The target is a co-chaperone DjlA N-terminal domain-containing protein from unclassified Deltaproteobacteria: MPHHTDTQLDFWPVLIKQKETMNAADQRQYLGNLIAIATADAVVLMSENAFLAQVCANIGAPPELLVELLENRGSDIELRPLSRYSTRILCLEDMIELAMIDGDVALDEKKVIFVVAQKSGISKDIVLTLIHEARQRLEAAESPVVE

The starting design is a 71-residue minibinder: MTKEEFDKALKIASSFWEIAFEMKKNGASKEDIEKVLKELMKFLKVAFEEATDDQTDQFVELYERRKAELQ

A model of the two together, with the target as the first chain:
């Protein structure tokens, strides 16, 4: 069974609270941002659908909301900032993890991440740091035996 | 938490960050720096129990900004 280092999970105490208290409007925008990543190229992978379902459950959103948003994914969704800074960071982290499901972040996915960050008032330096940390987690999971 | 408690918590967090920056300047390993940041998060976890949503967001903003600066 894979396990995570304490580094990332220990930063979540406040962010876990945020997921538990997210209102319905923020749940909708949160999932909409993730769907924008999943549809940035034409193909939505089965692993991406599984990730979206897990996030939907984690933020306490009803499963029918995710189904609705996926059925309407060809429509432009107005990108609005989530109401709380902590939730904006959580969403960007989930967006980056979704984008890395089958490798590094593609260019089209990067564009979506930076647009959402800009609208959320989150600096490019913070986004680059979040991406760098996600790459380190990916490298640790794929290449643990390096002397 | 009261304004005085919040300001004190921010000052304590700043001290942790100063330690982490000095460690990086002196060539400390990423693992050793992460231990300092883990202790900061333990402190913040206690503070977050009493923090308002606005205070919590300010802690998260500071944390993410300082982490980016440490890179």
């Amino acid at each position: 069974m894979p396990h995570h280092t304490d580094t990332q999970l220990d930063f979540w105490p406040v962010l876990i609270k945020q997921k538990e208290t997210m209102n319905a409007a923020d749940q909708r925008q949160y999932l909409g941002n993730l769907i924008a990543i999943a549809t940035a190229d034409a193909v939505v992978l089965m692993s991406e659908n599984a990730f979206l379902a897990q996030v939907c459950a984690n933020i306490g959103a009803p499963p029918e909301l995710l189904v609705e948003l996926l059925e309407n994914r060809g429509s432009d969704i107005e990108l609005r900032p989530l109401s709380r800074y902590s939730t904006r960071i959580l969403c960007l982290e989930d967006m980056i993890e979704l984008a890395m499901i089958d490798g590094d972040v593609a260019l089209d996915e990067k564009k979506v991440i930076f647009v959402v960050a800009q609208k959320s008032g989150i600096s490019k330096d913070i986004v680059l740091t979040l991406i760098h940390e996600a790459r380190q987690r990916l490298e640790a999971a794929e290449s643990p035996v390096v002397e | 938490m009261t304004k005085e408690e919040f300001d004190k918590a921010l000052k304590i967090a700043s001290s942790f960050w100063e330690i982490a920056f000095e460690m990086k300047k002196n060539g400390a390993s990423k693992e050793d720096i992460e231990k300092v940041l883990k202790e900061l998060m333990k402190f913040l976890k206690v503070a977050f129990e009493e923090a308002t949503d606005d205070q919590t967001d300010q802690f998260v903003e500071l944390y993410e900004r300082r982490k980016a600066e440490l890179q």

The binder's second and third helices face the site. One side comprises the target's Asp6 to Asp10 loop and a helix bearing Phe11, Val14 and Lys17. The other offers the target's Arg84, Tyr85 and Ser86, hydrophobic Ile89, Ile126 and Leu130, polar Thr129, and acidic Glu93 and Glu133.

All structures and binding effects here are computed, and only experiments could confirm them. Each variant is made from, and compared with, the best design so far, called the reference.

## Variant 1: position 67

What does K67V do in the binder's third helix? Predicted affinity falls sharply. Lys67 lies against the target's Thr129 and forms a salt bridge with Glu133. Valine cannot pair with that acid, which may be why the variant has no reliable modelled placement.

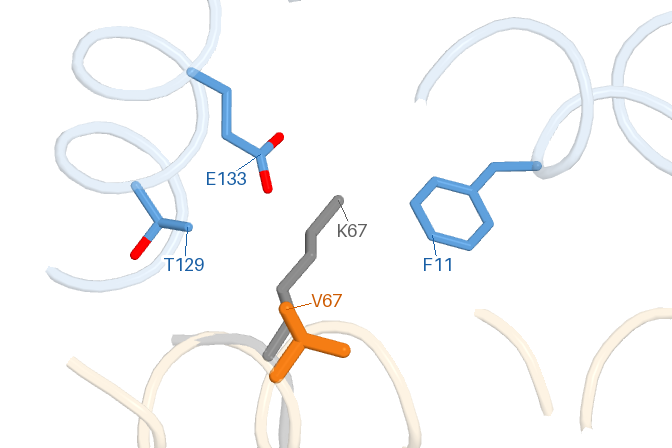
K67V is overlaid on the reference pose near target Thr129 and Glu133, with the old side chain gray, the new one orange and target residues blue. Dashes in these pictures mark polar contacts in a single prediction; the text counts only contacts that most of the models share.

## Variant 2: positions 45 and 61

How does K45F/E61V, trading charges for hydrophobic groups, fare? Predicted affinity falls steeply. In the reference, binder Lys45 touches target Pro13 and binder Glu61 touches target Tyr85. The variant cannot be placed with confidence, and neither swap can be blamed alone.

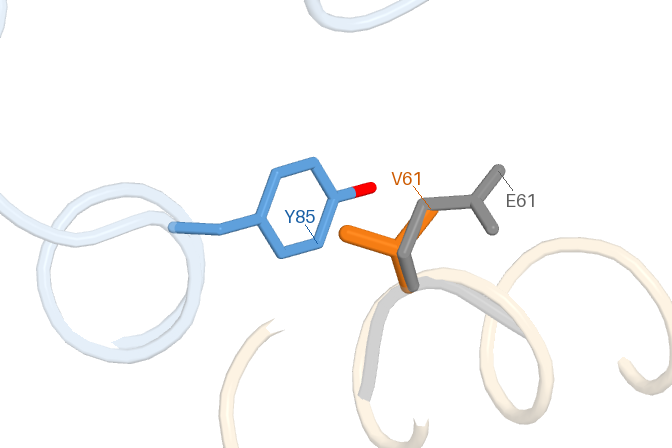
E61V is overlaid on the reference pose beside target Tyr85.

## Variant 3: positions 63 and 67

What follows from the conservative pair Y63F/K67R? Predicted affinity falls. Binder Tyr63 has no stable target contact to lose, and arginine keeps the charge of Lys67. With the new arrangement uncertain, the contacts do not explain the decline.

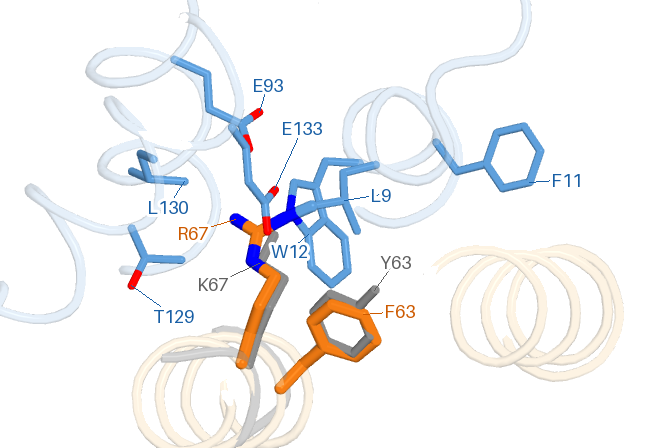
Y63F/K67R is shown with target Leu9, Phe11, Thr129 and Glu133.

## Variant 4: position 41

What happens when M41E puts an acid in the second helix? The fall in predicted affinity is large. Binder Met41 rests on target Phe11, while the variant finds no clear binding mode. Glutamate plausibly suits neither that ring nor the target's nearby Asp6 and Asp10.

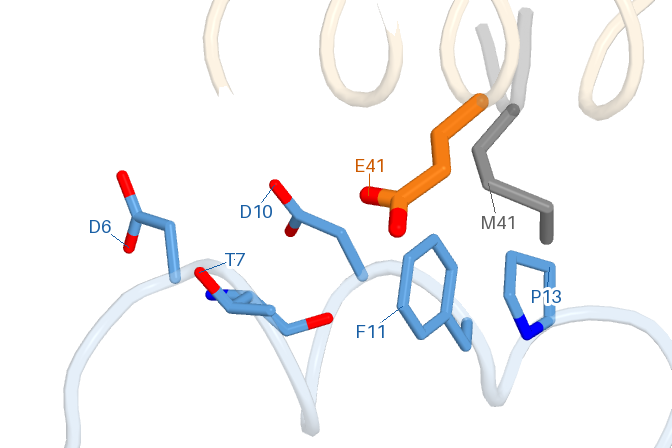
M41E is overlaid on the reference pose near target Asp6, Asp10 and Phe11.

## Variant 5: position 48

How does the larger ring of F48W affect binding? Predicted affinity rises, and this variant becomes the reference. In the second helix, Phe48 touches only target Val14, whereas Trp48 also reaches Leu9, Trp12 and Leu15. Binder Val60 gains target Leu9 and Leu15 too, although binder Met41 leaves Phe11. Broader hydrophobic coverage probably accounts for the gain.

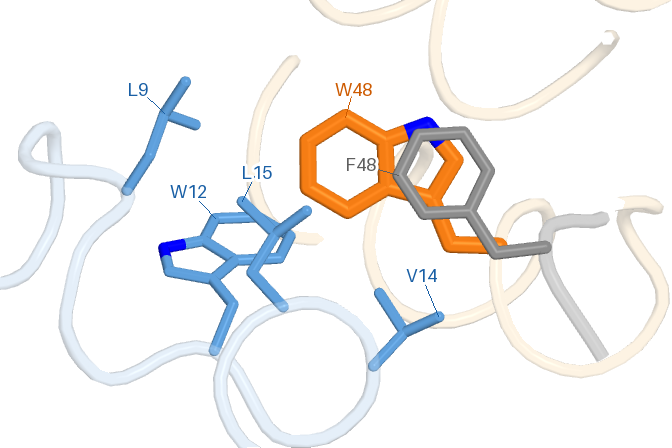
F48W is shown among target Leu9, Trp12, Val14 and Leu15.

## Variant 6: positions 53 and 67

What comes of D53Y/K67T, at opposite ends of the third helix? Predicted affinity falls far below the reference. The swaps remove the charges that pair binder Asp53 with target Arg84 and binder Lys67 with target Glu133. Either loss could matter, but no dependable complex emerges.

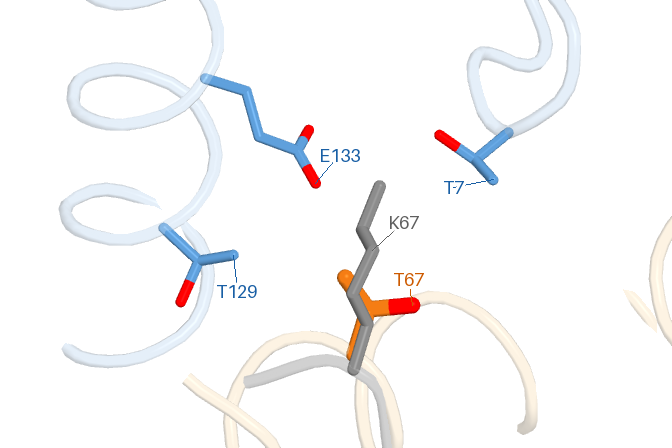
K67T is overlaid on the reference pose near target Thr129 and Glu133.

## Variant 7: positions 41 and 64

What is the effect of adding arginines through M41R/E64R? Predicted affinity rises, so both swaps join Trp48 in the reference. Binder Glu64 sits close to the like charge of target Glu93. Arg64 instead forms salt bridges with Glu93 and Glu133, keeps the packing against Ile89 and Ile126, and adds Leu130. Binder position 41 moves from target Trp12 to Thr7. Turning repulsion into attraction likely helps, though this pair cannot apportion credit.

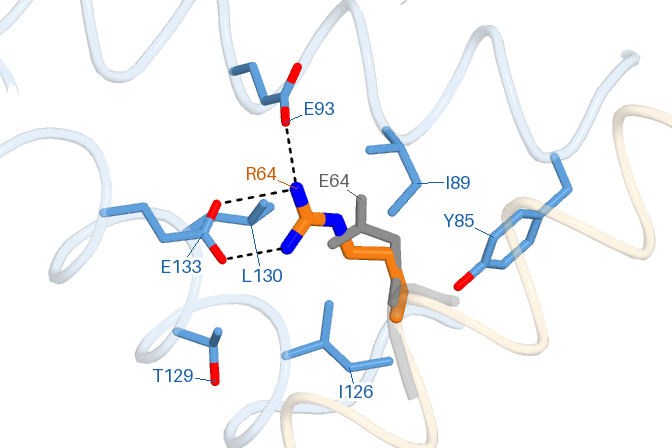
E64R is shown with target Ile89, Glu93, Ile126, Leu130 and Glu133.

## Variant 8: position 51

Does A51V, in the loop between the binder's contacting helices, matter? It does: predicted affinity falls heavily. Ala51 only grazes target Lys17, and the variant's placement is unresolved. A branched side chain may crowd the turn, but the contacts do not establish this.

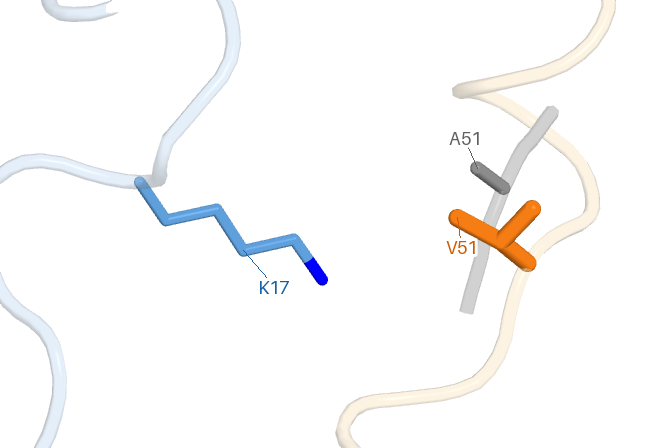
A51V is shown beside target Lys17.

## Variant 9: position 64

What if R64E restores the original glutamate while binder Arg41 stays? Predicted affinity falls. Glu64 still touches target Ile89 and Ile126, but loses Leu130 and the salt bridges, and again sits near Glu93. This isolates a benefit from Arg64, probably owed in part to its charge.

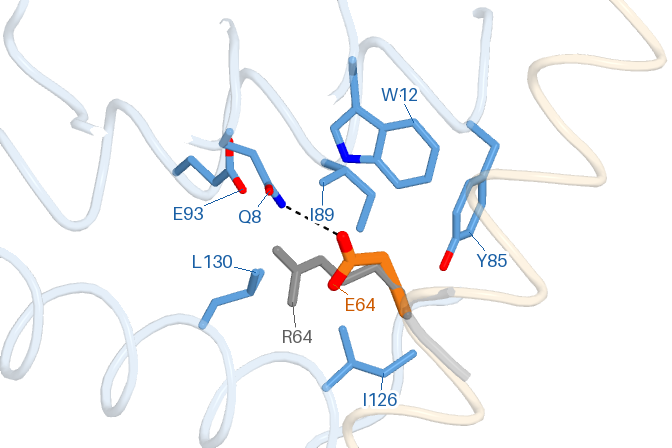
R64E is shown with target Ile89, Glu93, Ile126 and Leu130.

## Variant 10: position 53

How much does the extra methylene of D53E change? Predicted affinity falls sharply. Like binder Asp53, Glu53 touches target Arg84 and forms a salt bridge with it, but the backbone hydrogen bond disappears. Since the charge is unchanged, the longer side chain may fit poorly here.

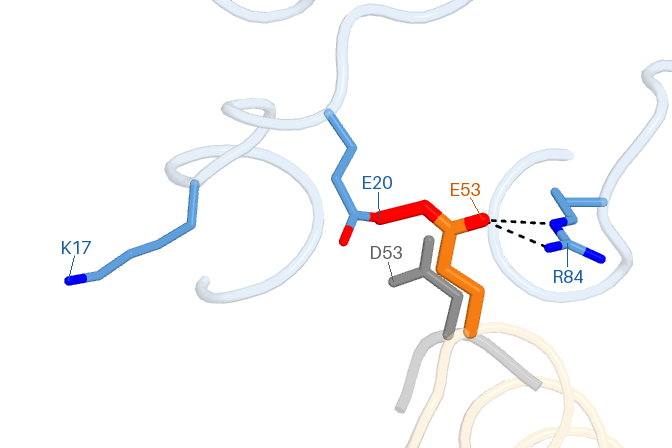
D53E is shown with target Lys17, Glu20 and Arg84.

## Variant 11: position 63

Where does Y63L, removing a ring from the third helix, lead? It brings a large fall in predicted affinity. Binder Tyr63 merely brushes target Thr7, while Leu63 meets Phe11. The binder shifts, and its Arg64 loses target Ile89, so the new contact may come at the expense of the overall fit.

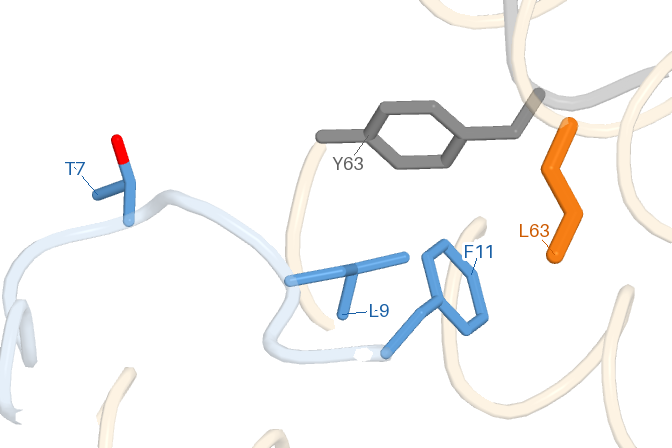
Y63L is shown with target Thr7, Leu9 and Phe11.

## Variant 12: position 67

What does K67V do in the current reference? Predicted affinity rises, and the swap is carried forward. Val67 gives up lysine's salt bridge to target Glu133 and rests against Thr129. Binder Arg64 gains a hydrogen bond to Thr129 but loses its bridge to Glu93. Binder Asp54 replaces Asp53 in a salt bridge to target Arg84, and binder Trp48 gains a backbone hydrogen bond to target Lys17.

The same swap is very costly in the starting design. A likely difference is that Arg64 now pairs with target Glu133, making the lysine dispensable.

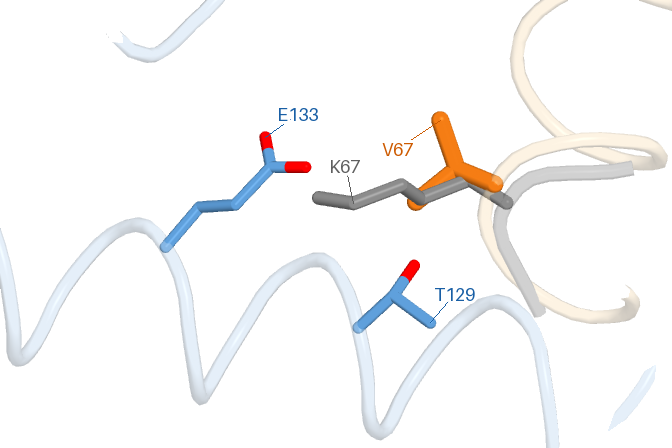
K67V is shown beside target Thr129 and Glu133.

## Variant 13: position 57

How does the third helix respond to D57L? Predicted affinity falls steeply. Binder Asp57 forms a salt bridge with target Arg84, touches Tyr85, and hydrogen-bonds to the backbone and side chain of Ser86. Leucine can make none of those polar bonds, which probably explains why no convincing complex is modelled.

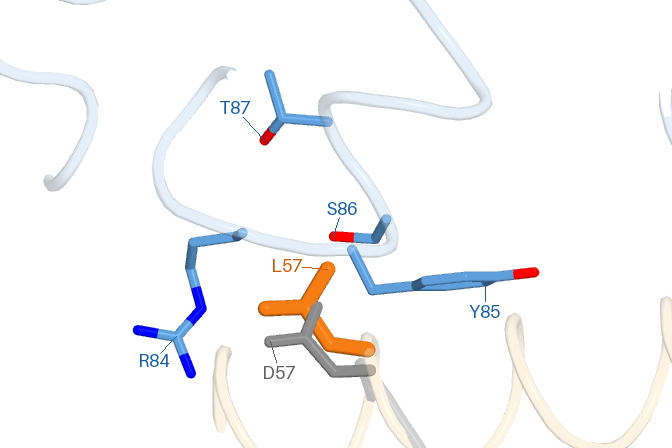
D57L is overlaid on the reference pose near target Arg84, Tyr85 and Ser86.

## Variant 14: positions 41 and 56

What results when R41A/T56M shortens one side chain and lengthens another? Predicted affinity falls a long way. Binder Arg41 hydrogen-bonds to the backbone of target Asp6 and lies along Thr7, Gln8 and Leu9, whereas alanine holds no lasting contact. Binder Thr56 touches target Val14, while methionine only skims Arg84. Either swap could be responsible.

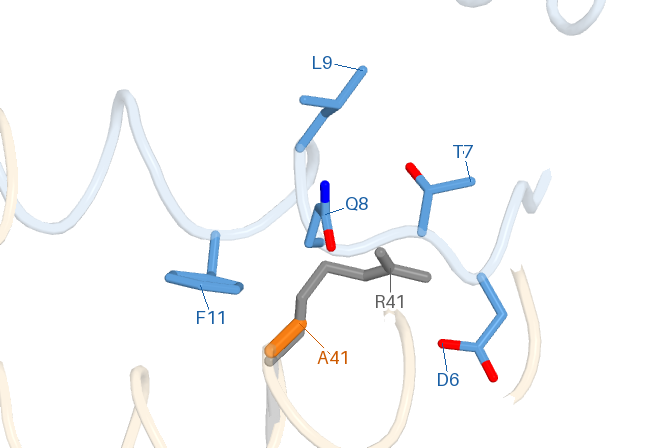
R41A is shown with target Asp6, Thr7, Gln8 and Leu9.

## Variant 15: position 41

What does the charge reversal R41D bring? There is a steep fall in predicted affinity. The arginine that follows the target's Asp6 to Leu9 stretch is gone, and the binder's position becomes uncertain. As with M41E, this acidic loop may repel a negative side chain.

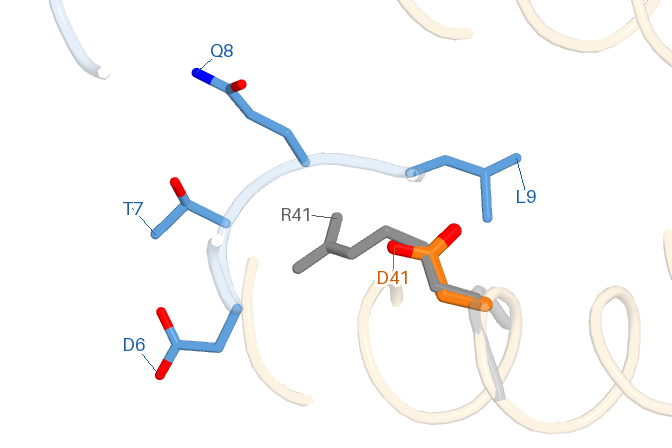
R41D is overlaid on the reference pose near target Asp6, Thr7, Gln8 and Leu9.

## Variant 16: position 51

How does the binder's loop take the hydroxyl of A51S? Predicted affinity holds about level, and the reference keeps alanine. The backbone hydrogen bond from Ala51 to target Lys17 is lost at little apparent cost. Alongside A51V, this suggests that small size matters more than that bond.

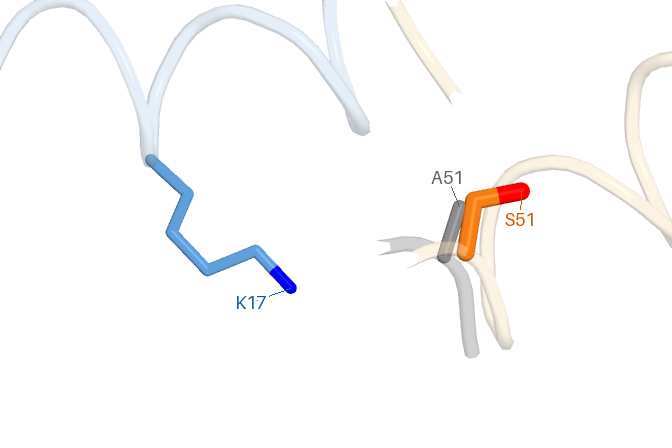
A51S is shown beside target Lys17.

## Variant 17: position 64

What happens with R64M, which keeps a long side chain without the charge? Predicted affinity falls sharply. Met64 retains target Ile89, Ile126 and Leu130 but loses Phe11, the Thr129 hydrogen bond and the Glu133 salt bridge. The binder shifts, and its Arg41 loses much of its hold on the target's loop. Hydrophobic packing alone seems insufficient here.

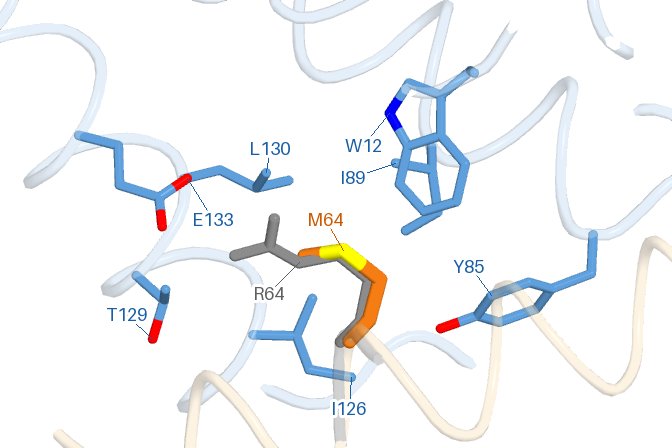
R64M is shown with target Ile89, Ile126, Thr129, Leu130 and Glu133.

## What the predictions favor

The best design is variant 12, carrying M41R/F48W/E64R/K67V, with predicted affinity far above the start: MTKEEFDKALKIASSFWEIAFEMKKNGASKEDIEKVLKELRKFLKVAWEEATDDQTDQFVELYRRRVAELQ

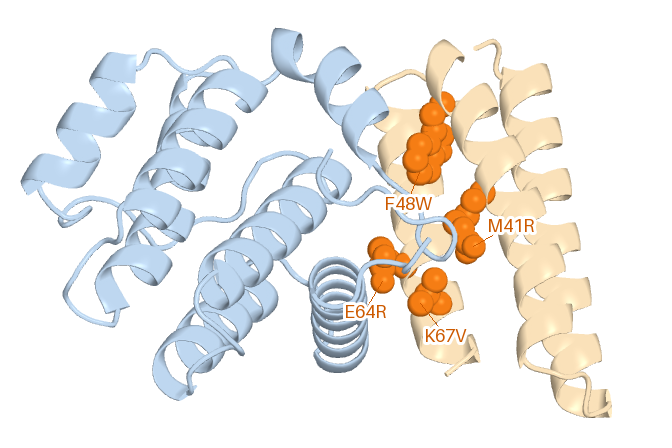
The final complex has the target in pale blue, the binder in pale orange and the M41R/F48W/E64R/K67V side chains as orange spheres.

On the binder's second helix, the predictions favor tryptophan at 48, covering target Leu9, Phe11 and Val14, and arginine at 41, running along the target's acidic loop. On the third, they favor aspartate at 57 for target Arg84 and Ser86, and arginine at 64, which crosses the target's Ile89, Ile126 and Leu130 to reach Glu133. Valine at binder position 67 is favored only in the later background, where Arg64 already supplies that salt bridge.

The modelled interface also prefers a binder that keeps a small residue at 51, aspartate at 53 and tyrosine at 63. The choices to avoid are acids at 41 or 64, hydrophobic replacements for Asp57 or Arg64, branching at 51, and leaving the target's Glu133 without a positive partner.